Engineer: The target is the CRISPR associated protein Cas2: MANNLFVTYDLIKTKNYPAVYEAIKSLGVAVKVTESNWYVNSHYNSEQAAQIVHKVMDSDDKLIVVDATNNYAYWYNISPETSKYMQSVWYK

The starting nanobody, numbered sequentially, is: EVQLVESGGGLVQAGGSLGLSCSASGLISRILGMGWYRQAPGKQREFVARIFRDGTTIYADTVKGRFTISRDNAKNTVYLQMNSLKPEDTAVYYCSSLSKRTGPYWGQGTLVTVSS

This is the structural model for those sequences.
């Protein structure tokens, strides 16, 4: 029913992202796991969750959302090399 | 820098409806989304609904299908139409705004009581 999401972002050190934190919390029951990683028990899938969080991020911020329940991921602003590698092996 | 003023709270019977509104003023050009949270006695504040600048809406699972968020951009006002109200919807409802680079802003809260 609900998905186990991990939301990981890379924010510039001097930026304050309270909007990002509130967007993550709006996805469901959320806890901060590390400085840049949250667990969320959510009714959204990885694509929906990533799209929601991305609306409040800057264009240079990086985001990946992993749906550990369904083995999906969705990401923004990951280098073309890394993105291509992940895409090539994720669904093998 | 953003001021939010809620209105519309009150006492309502279970199964009834109530509309809340929230007017925004100040530096509204930086708002990325506006929404509602609620806090029941002895519980943590929880997300209810949000409408983003592009018109996209999201809802907490507990209110989906019963509550509708909308906005009037000319008045910088968001609305929460609450239908099929239940006693567990009793809470102080807070308007919130999400702004890039500054903290979220909150209204003073408006009490909604749903009697059985």
């Amino acid at each position: 029913m609900a998905n186990n999401l991990f939301v990981t972002y890379d924010l510039i050190k001097t930026k304050n992202y309270p909007a990002v934190y509130e967007a993550i919390k709006s996805l469901g029951v959320a806890v901060k796991v590390t400085e840049s990683n949250w667990y969320v028990n959510s009714h959204y899938n990885s694509e929906q969750a990533a799209q929601i969080v991305h609306k409040v991020m800057d264009s240079d911020d990086k985001l990946i959302v992993v749906d550990a329940t369904n083995n999906y991921a969705y990401w923004y602003n990951i280098s073309p090399e890394t993105s291509k590698y992940m895409q090539s092996v994720w669904y093998k | 820098e953003v001021q939010l003023v809620e209105s519309g709270g009150g006492l309502v019977q279970a199964g009834g409806s109530l509309g809340l509104s929230c007017s925004a003023s100040g530096l509204i050009s930086r708002i990325l989304g506006m929404g509602w949270y609620r806090q029941a006695p002895g519980k943590q504040r929880e997300f209810v609904a949000r409408i983003f600048r592009d018109g996209t809406t999201i809802y907490a699972d507990t209110v989906k299908g019963r509550f509708t968020i909308s906005r009037d951009n000319a008045k910088n006002t968001v609305y929460l139409q609450m239908n099929s109200l239940k006693p567990e919807d009793t809470a102080v409802y807070y308007c919130s705004s999400l702004s890039k680079r500054t903290g979220p802003y909150w209204g003073q809260g408006t009490l909604v009581t749903v009697s059985s």

Analyst: Every structure and binding effect here is computed rather than measured.

Engineer: What happens with valine in place of Ser99, a CDR3 residue that grazes the target's Ala19?

Analyst: Predicted binding is essentially unchanged. Valine also just brushes Ala19, so the starting sequence remains the working design.

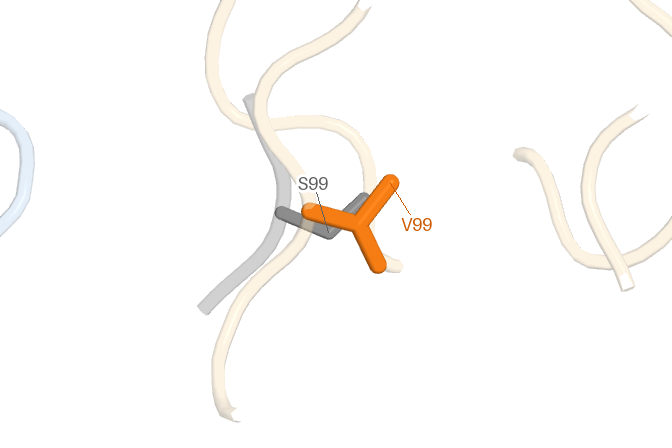
Valine in place of Ser99, with old side chains gray, new ones orange and target residues, where close enough to draw, blue. These views use one predicted model apiece and draw its polar contacts as dashes; the text goes by what most predictions agree on, which may be fewer bonds.

Engineer: And valine in place of Pro104, which rests against the target's Pro18 and Glu22?

Analyst: That is predicted to improve binding and becomes the working design. Valine keeps the Glu22 contact. Elsewhere, the binder's Ile58 gains packing against target Ser26 and Leu27, and its Tyr59 backbone hydrogen-bonds to target His43. Removing proline's constraint may let the nanobody settle differently.

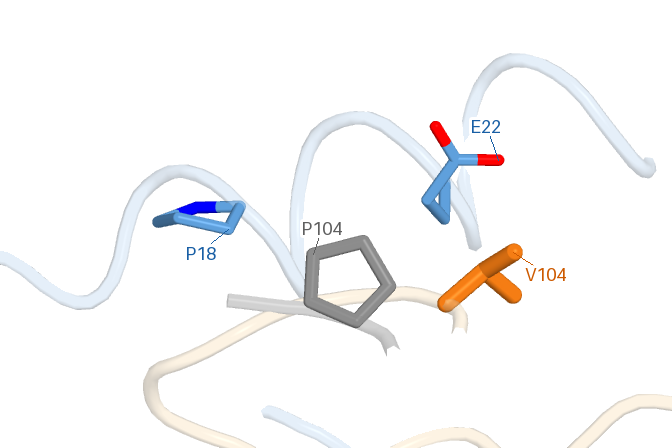
Valine in place of Pro104, beside target Pro18 and Glu22.

Engineer: Take isoleucine in place of Thr56, valine in place of Ser99, tyrosine in place of Thr102 and alanine in place of Val104. In CDR2, Thr56 hydrogen-bonds to target Lys55. The others graze Ala19, graze Pro18 and pack against Glu22, respectively.

Analyst: This candidate is predicted to bind much more weakly. Isoleucine lacks the hydroxyl for that hydrogen bond, alanine hardly reaches Glu22, and the binder's Ile58 loses Ser26 and Leu27. Any of these losses could contribute.

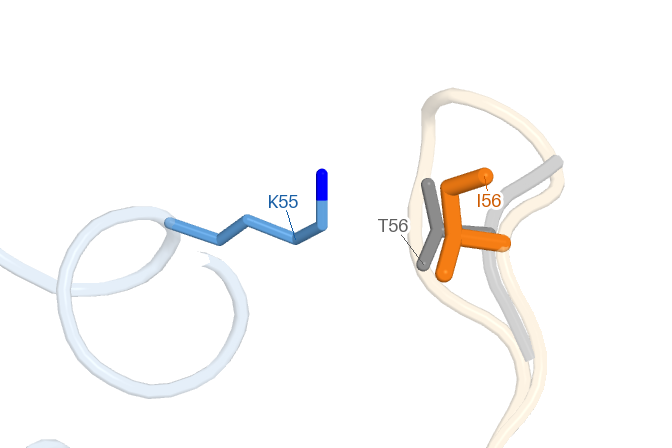
Isoleucine in place of Thr56, beside target Lys55.

Engineer: What about glutamate in place of Gly103, which lightly touches target Pro18 and Ala19?

Analyst: It is predicted to impair binding severely. Glutamate finds no steady partner, the nanobody shifts, and its Tyr59 loses backbone hydrogen bonds to target His43 and Tyr44. The loop may need glycine's small size or flexibility.

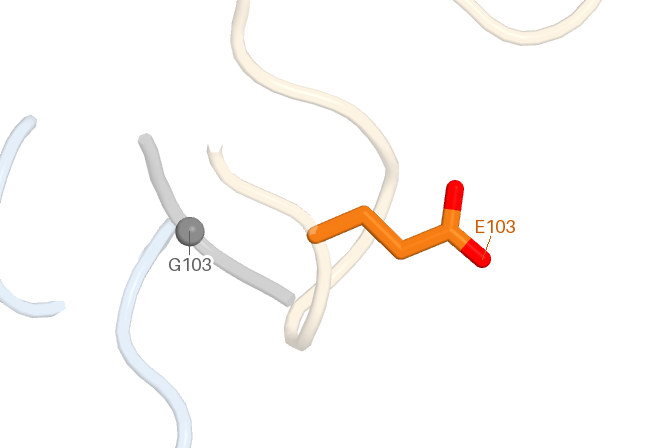
Glutamate in place of Gly103, with the earlier binder laid onto the new pose.

Engineer: Consider serine in place of each of Leu32, Phe52 and Asp54, with leucine in place of Val104. Leu32, in CDR1, packs against target Val56, Phe52 against Ile52 and Lys55, and Val104 against Glu22. Asp54 forms a salt bridge with Lys55.

Analyst: By the model, it is far less likely to bind, and no reliable placement emerges. The serines remove hydrophobic bulk and a complementary charge facing one target helix, a plausible cause, though no substitution is isolated.

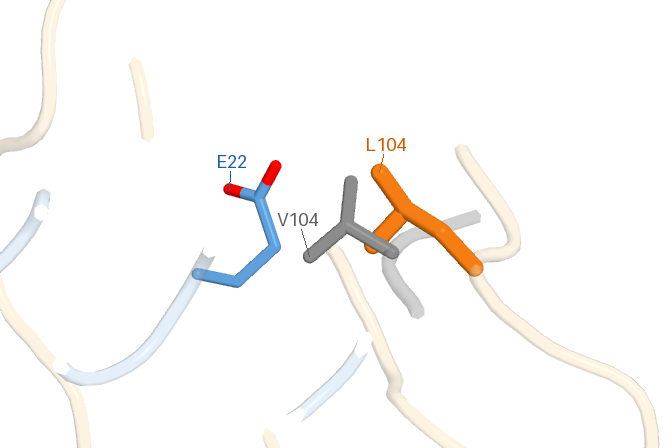
Leucine in place of Val104, laid onto the earlier pose near target Glu22.

Engineer: How about tyrosine in place of Leu32, glycine in place of Arg50, leucine in place of Asp54 and serine in place of Thr56? Leu32 meets target Val56, Arg50 skims Glu22 and Ser26, and the other two hold Lys55.

Analyst: Predicted binding falls sharply, leaving the arrangement uncertain. Leucine cannot pair with lysine's charge, tyrosine might crowd Val56, and glycine may leave a gap, but these explanations cannot be separated.

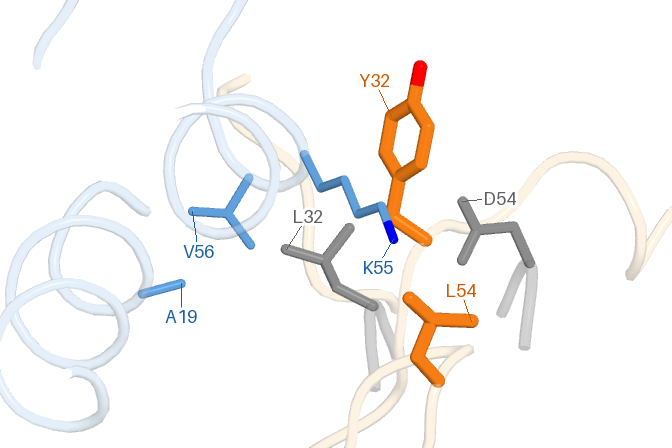
Tyrosine in place of Leu32 and leucine in place of Asp54, near target Ala19, Lys55 and Val56.

Engineer: Now take tyrosine in place of Phe52, aspartate in place of Tyr59, lysine in place of Ser99 and asparagine in place of Gly103. Phe52 lies against target Ile52 and Lys55, Tyr59's backbone bonds to His43 and Tyr44, and the others brush Ala19, with Gly103 also near Pro18.

Analyst: The candidate is much less likely to bind, by the model. Without a dependable complex, contacts cannot explain why. Losing Gly103 is one suspect, given the glutamate result.

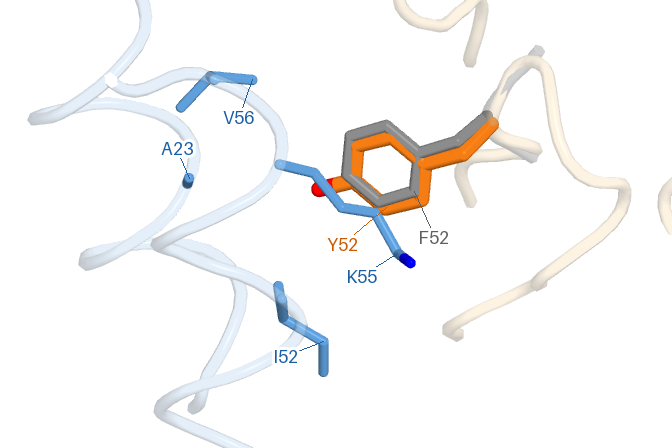
Tyrosine in place of Phe52, near target Ala23, Ile52, Lys55 and Val56.

Engineer: What does aspartate in place of Gly103 do, where glycine skims target Pro18 and Ala19?

Analyst: It is predicted to impair binding greatly. Aspartate only grazes Ala19. The binder's Arg101 gains contacts with target Tyr17 and Ala19, but its Ile58 loses Ser26 and Leu27. As with glutamate, an acidic side chain here seems to disturb distant contacts.

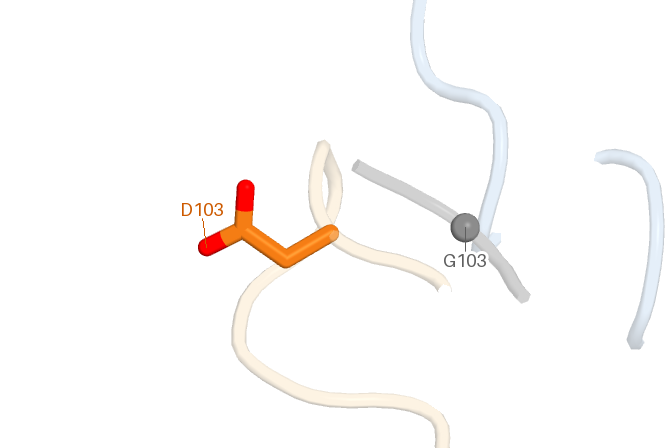
Aspartate in place of Gly103, with the earlier binder laid onto the new pose.

Engineer: And histidine in place of Leu98, the CDR3 residue packed against target Ala19?

Analyst: That is predicted to bind far more weakly, with no trustworthy placement. A polar, rigid ring probably fits poorly where leucine covers alanine's small nonpolar surface.

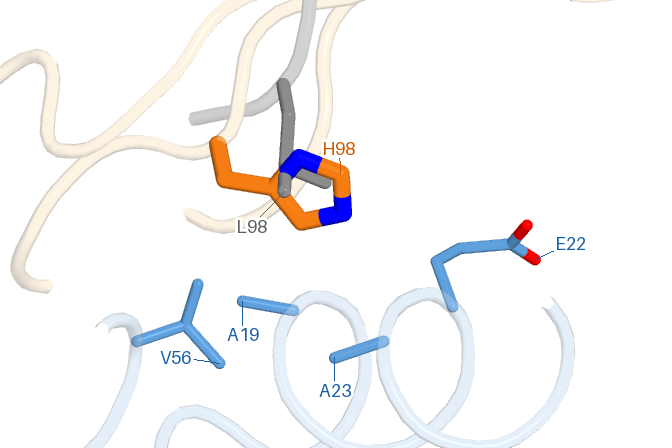
Histidine in place of Leu98, near target Ala19, Glu22, Ala23 and Val56.

Engineer: Consider tyrosine in place of both Phe52 and Leu98, serine in place of Ile58 and phenylalanine in place of Tyr59. Phe52 contacts target Ile52 and Lys55, and Leu98 contacts Ala19. Ile58 nestles among Ser26, Leu27, Tyr44 and Ile52, while Tyr59's backbone bonds to His43 and Tyr44.

Analyst: By the model, binding becomes far less likely, and the complex is unresolved. Serine may underfill the largely hydrophobic site around position 58, and a ring again replaces Leu98. Either could matter.

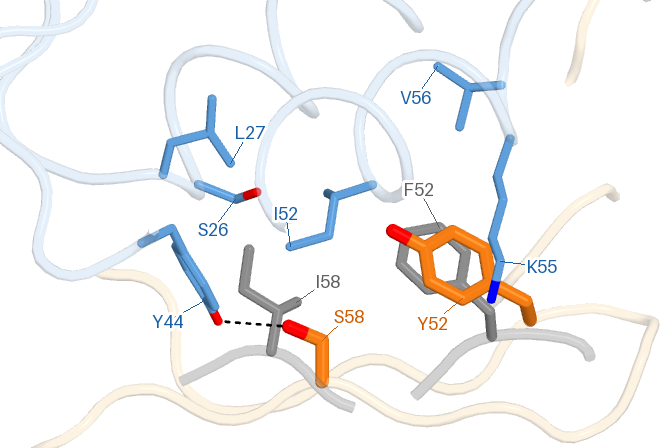
Serine in place of Ile58 and tyrosine in place of Phe52, near target Ser26, Leu27, Tyr44, Ile52 and Lys55.

Engineer: What about glutamine in place of Arg50, which has only glancing contact with target Glu22 and Ser26?

Analyst: It is predicted to impair binding drastically, leaving no convincing pose. Such light contacts hardly explain that. Arginine's positive charge near Glu22, or its support of neighboring binder residues, may be important.

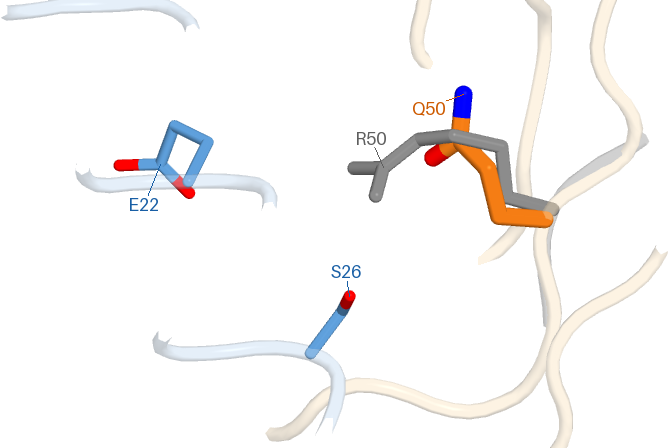
Glutamine in place of Arg50, laid onto the earlier pose near target Glu22 and Ser26.

Engineer: Suppose we have methionine in place of Ile58, amid target Ser26, Leu27, Tyr44 and Ile52.

Analyst: This candidate is predicted to bind more tightly and becomes the working design. Methionine keeps the same partners, and the binder's Lys100 gains packing against target Tyr17. A flexible hydrophobic chain may fit the site more comfortably.

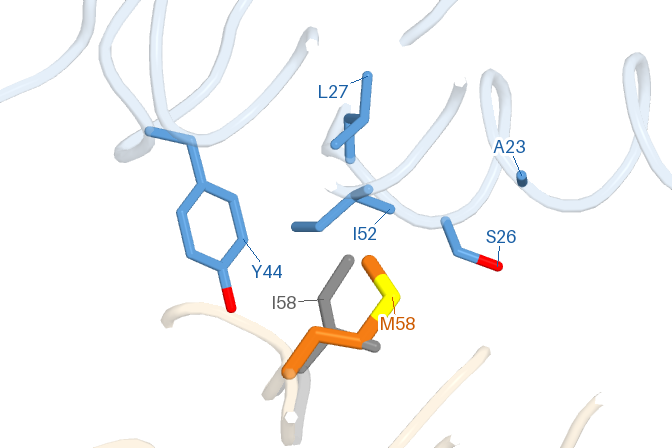
Methionine in place of Ile58, among target Ala23, Ser26, Leu27, Tyr44 and Ile52.

Engineer: And aspartate in place of Thr102, at the edge of target Pro18?

Analyst: Predicted binding weakens. Aspartate makes no lasting contact, and the binder's Lys100 loses Tyr17. The added negative charge may alter how CDR3 sits.

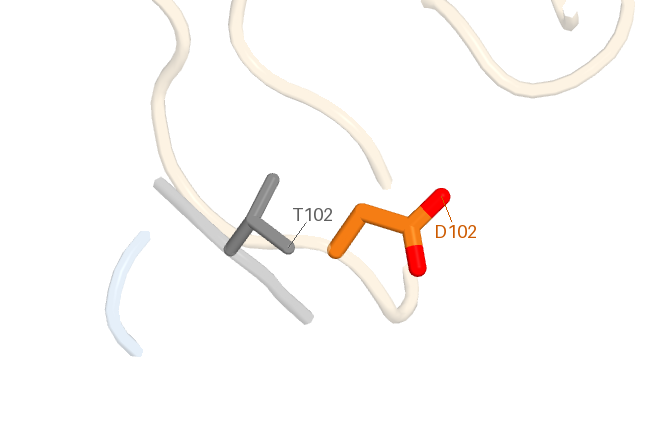
Aspartate in place of Thr102.

Engineer: Take tyrosine in place of Phe52, leucine in place of Thr57, and valine in place of both Met58 and Ser99. Phe52 meets target Ile52 and Lys55, Thr57 has no steady partner, Met58 touches Ser26, Leu27, Tyr44 and Ile52, and Ser99 brushes Ala19.

Analyst: Together they are predicted to improve binding, giving a new working design. Tyr52 keeps phenylalanine's partners, Leu57 grazes Tyr44, Val58 keeps all but Leu27, and Val99's backbone hydrogen-bonds to target Asn16. The binder's Asp61 gains a hydrogen bond to target His43, and its Leu98 reaches Val56, although Arg50 and Tyr59 lose hydrogen bonds. The benefit may come from an overall adjustment in fit, with no substitution individually credited.

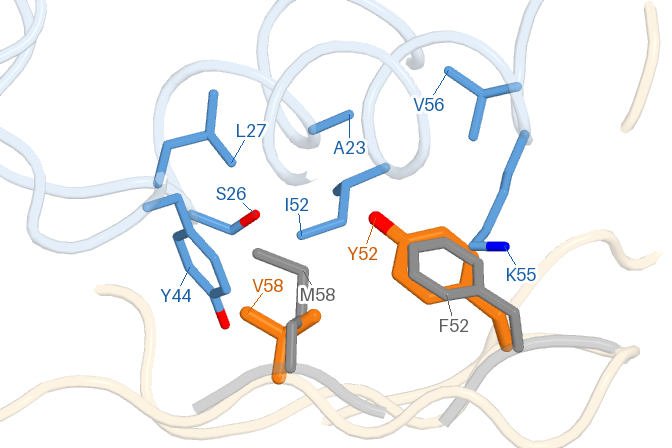
Valine in place of Met58 and tyrosine in place of Phe52, near target Ser26, Leu27, Tyr44, Ile52 and Lys55.

Engineer: How about isoleucine in place of Leu32, tryptophan in place of Arg50, lysine in place of Arg101 and proline in place of Gly103? Leu32 touches target Val56, Arg50 skims Glu22, Ala23 and Ser26, Arg101 rests on Thr14, and Gly103's backbone now bonds to Asn16.

Analyst: It is predicted to bind far more weakly, without a credible placement. Both Arg50 and Gly103 were sensitive to single substitutions, so bulky tryptophan and rigid proline are reasonable suspects.

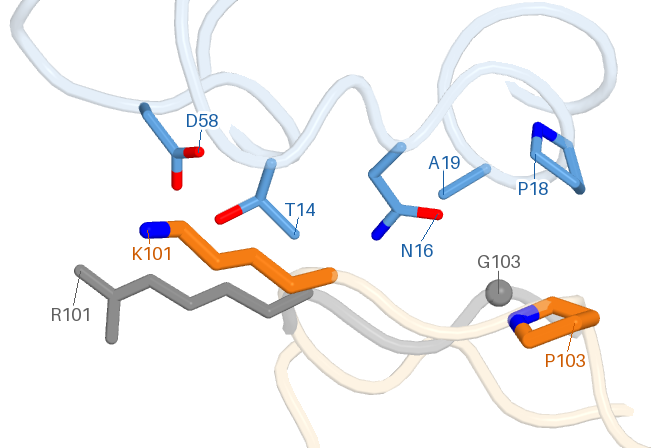
Lysine in place of Arg101 and proline in place of Gly103, laid onto the earlier pose near target Thr14, Asn16, Pro18, Ala19 and Asp58.

Engineer: What about lysine in place of Gly103, with its backbone hydrogen bond to target Asn16?

Analyst: Lysine is predicted to impair binding. It merely brushes Pro18, both positions 103 and 99 lose their bonds to Asn16, and the binder's Arg101 approaches the target's similarly charged Lys13. Since either charge is unfavorable at 103, glycine's compactness or backbone freedom probably matters.

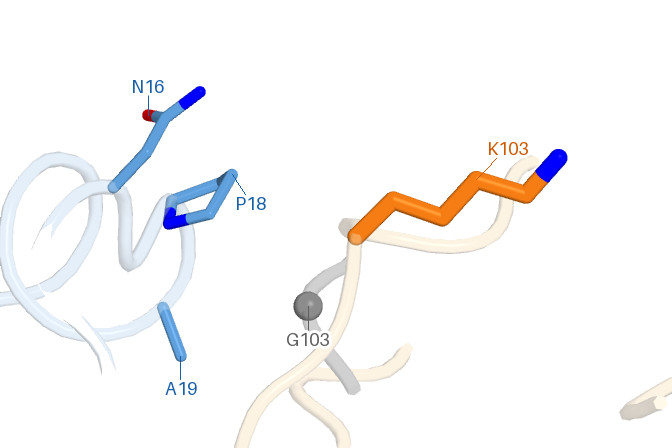
Lysine in place of Gly103, near target Asn16, Pro18 and Ala19.

Engineer: And glycine in place of Lys100, which lightly touches target Asn16 and Asp58?

Analyst: By the model, that is much less likely to bind. Glycine grazes Ala19, the binder's Leu98 loses Glu22 and Val56, and its Val99 loses Asn16. Extra flexibility may unsettle the loop, and a positive charge near Asp58 is also gone.

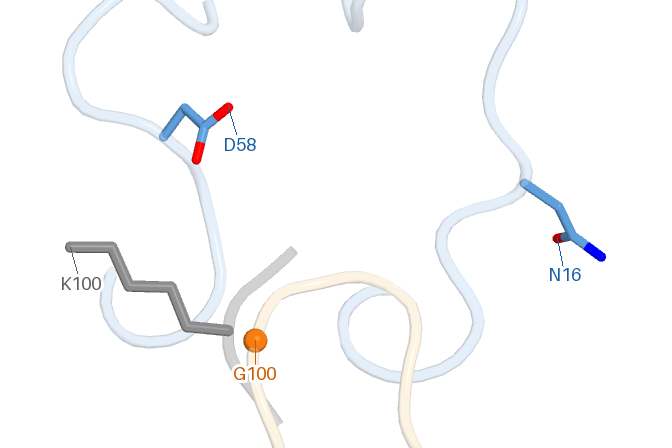
Glycine in place of Lys100, near target Asn16 and Asp58.

Engineer: What happens with threonine in place of Val99, whose backbone bonds to target Asn16?

Analyst: The candidate is predicted to bind more weakly. Threonine only skims Ala19, and the hydrogen bond disappears. Valine may help position the backbone in this design, although it made no difference against serine in the starting one.

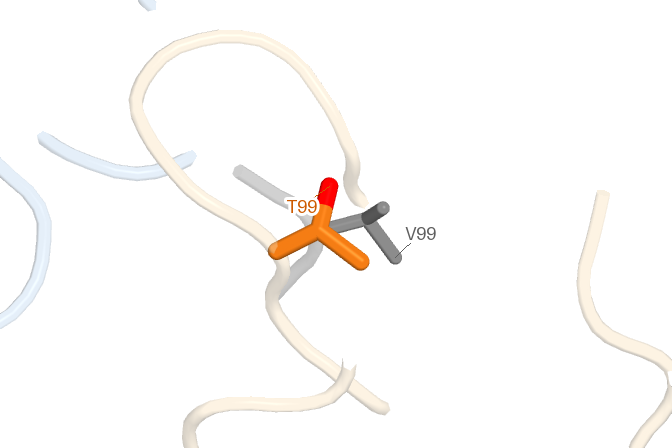
Threonine in place of Val99.

Engineer: Consider serine in place of Arg30, glycine in place of Val99, valine in place of Thr102 and asparagine in place of Val104. Arg30, in CDR1, has no steady contact. Val99 bonds to target Asn16, Thr102 grazes it, and Val104 packs against Pro18.

Analyst: The combination is predicted to impair binding. Asn104 hydrogen-bonds to target Glu22, but position 99 loses Asn16, the binder's Tyr52 loses Ile52, and its Leu98 loses Val56. The gains apparently do not offset the losses.

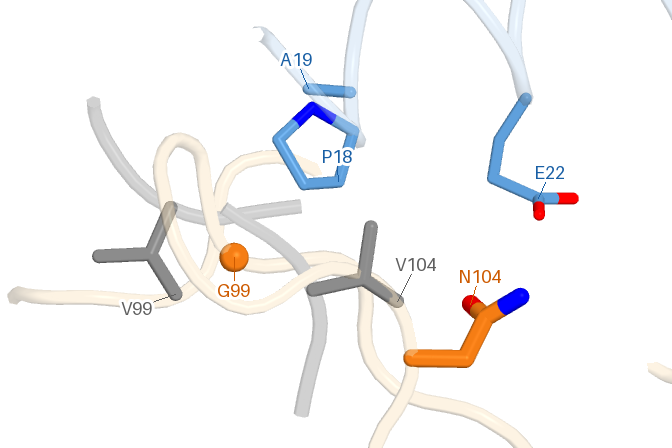
Asparagine in place of Val104 and glycine in place of Val99, near target Pro18, Ala19 and Glu22.

Engineer: Which design comes out best overall?

Analyst: The one carrying Tyr52, Leu57, Val58, Val99 and Val104. It is predicted to bind far more tightly than the start, with a confidently modelled interface. Its sequence is: EVQLVESGGGLVQAGGSLGLSCSASGLISRILGMGWYRQAPGKQREFVARIYRDGTLVYADTVKGRFTISRDNAKNTVYLQMNSLKPEDTAVYYCSSLVKRTGVYWGQGTLVTVSS

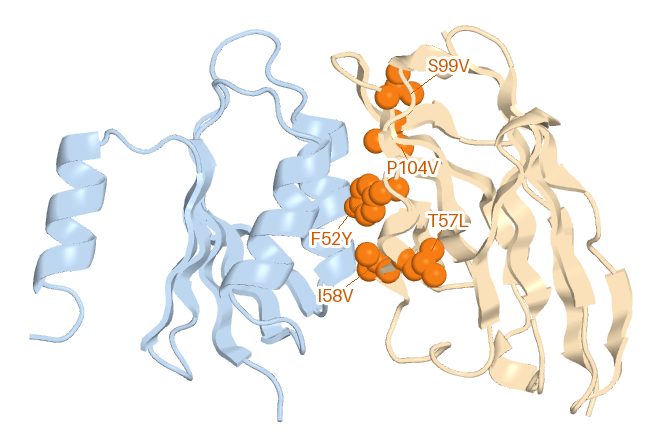
The final complex, with the target pale blue, the binder pale orange and side chains that differ from the start as orange spheres.

Engineer: So what does this target want from a binder?

Analyst: The predictions favor hydrophobic coverage of its helices: binder Leu98 against target Ala19, Glu22 and Val56, Leu32 against Val56, an aromatic ring at 52 against Ile52 and Lys55, and a nonpolar chain at 58 among Ser26, Tyr44 and Ile52. Framework Phe47 also covers Ser26, while Val104 meets Pro18.

Polar partners complete the modelled interface, with binder Asp54 and Thr56 holding target Lys55, Tyr37 bonding to Glu22, and Asp61 to His43. In CDR3, the predictions favor Val99 and Gly103, whose backbones reach Asn16, and they favor keeping Lys100, like Arg50 in CDR2, despite light contacts. They disfavor a ring at 98, aspartate at 102, a charged side chain at 103, and stripping several contacts from the Lys55 helix at once.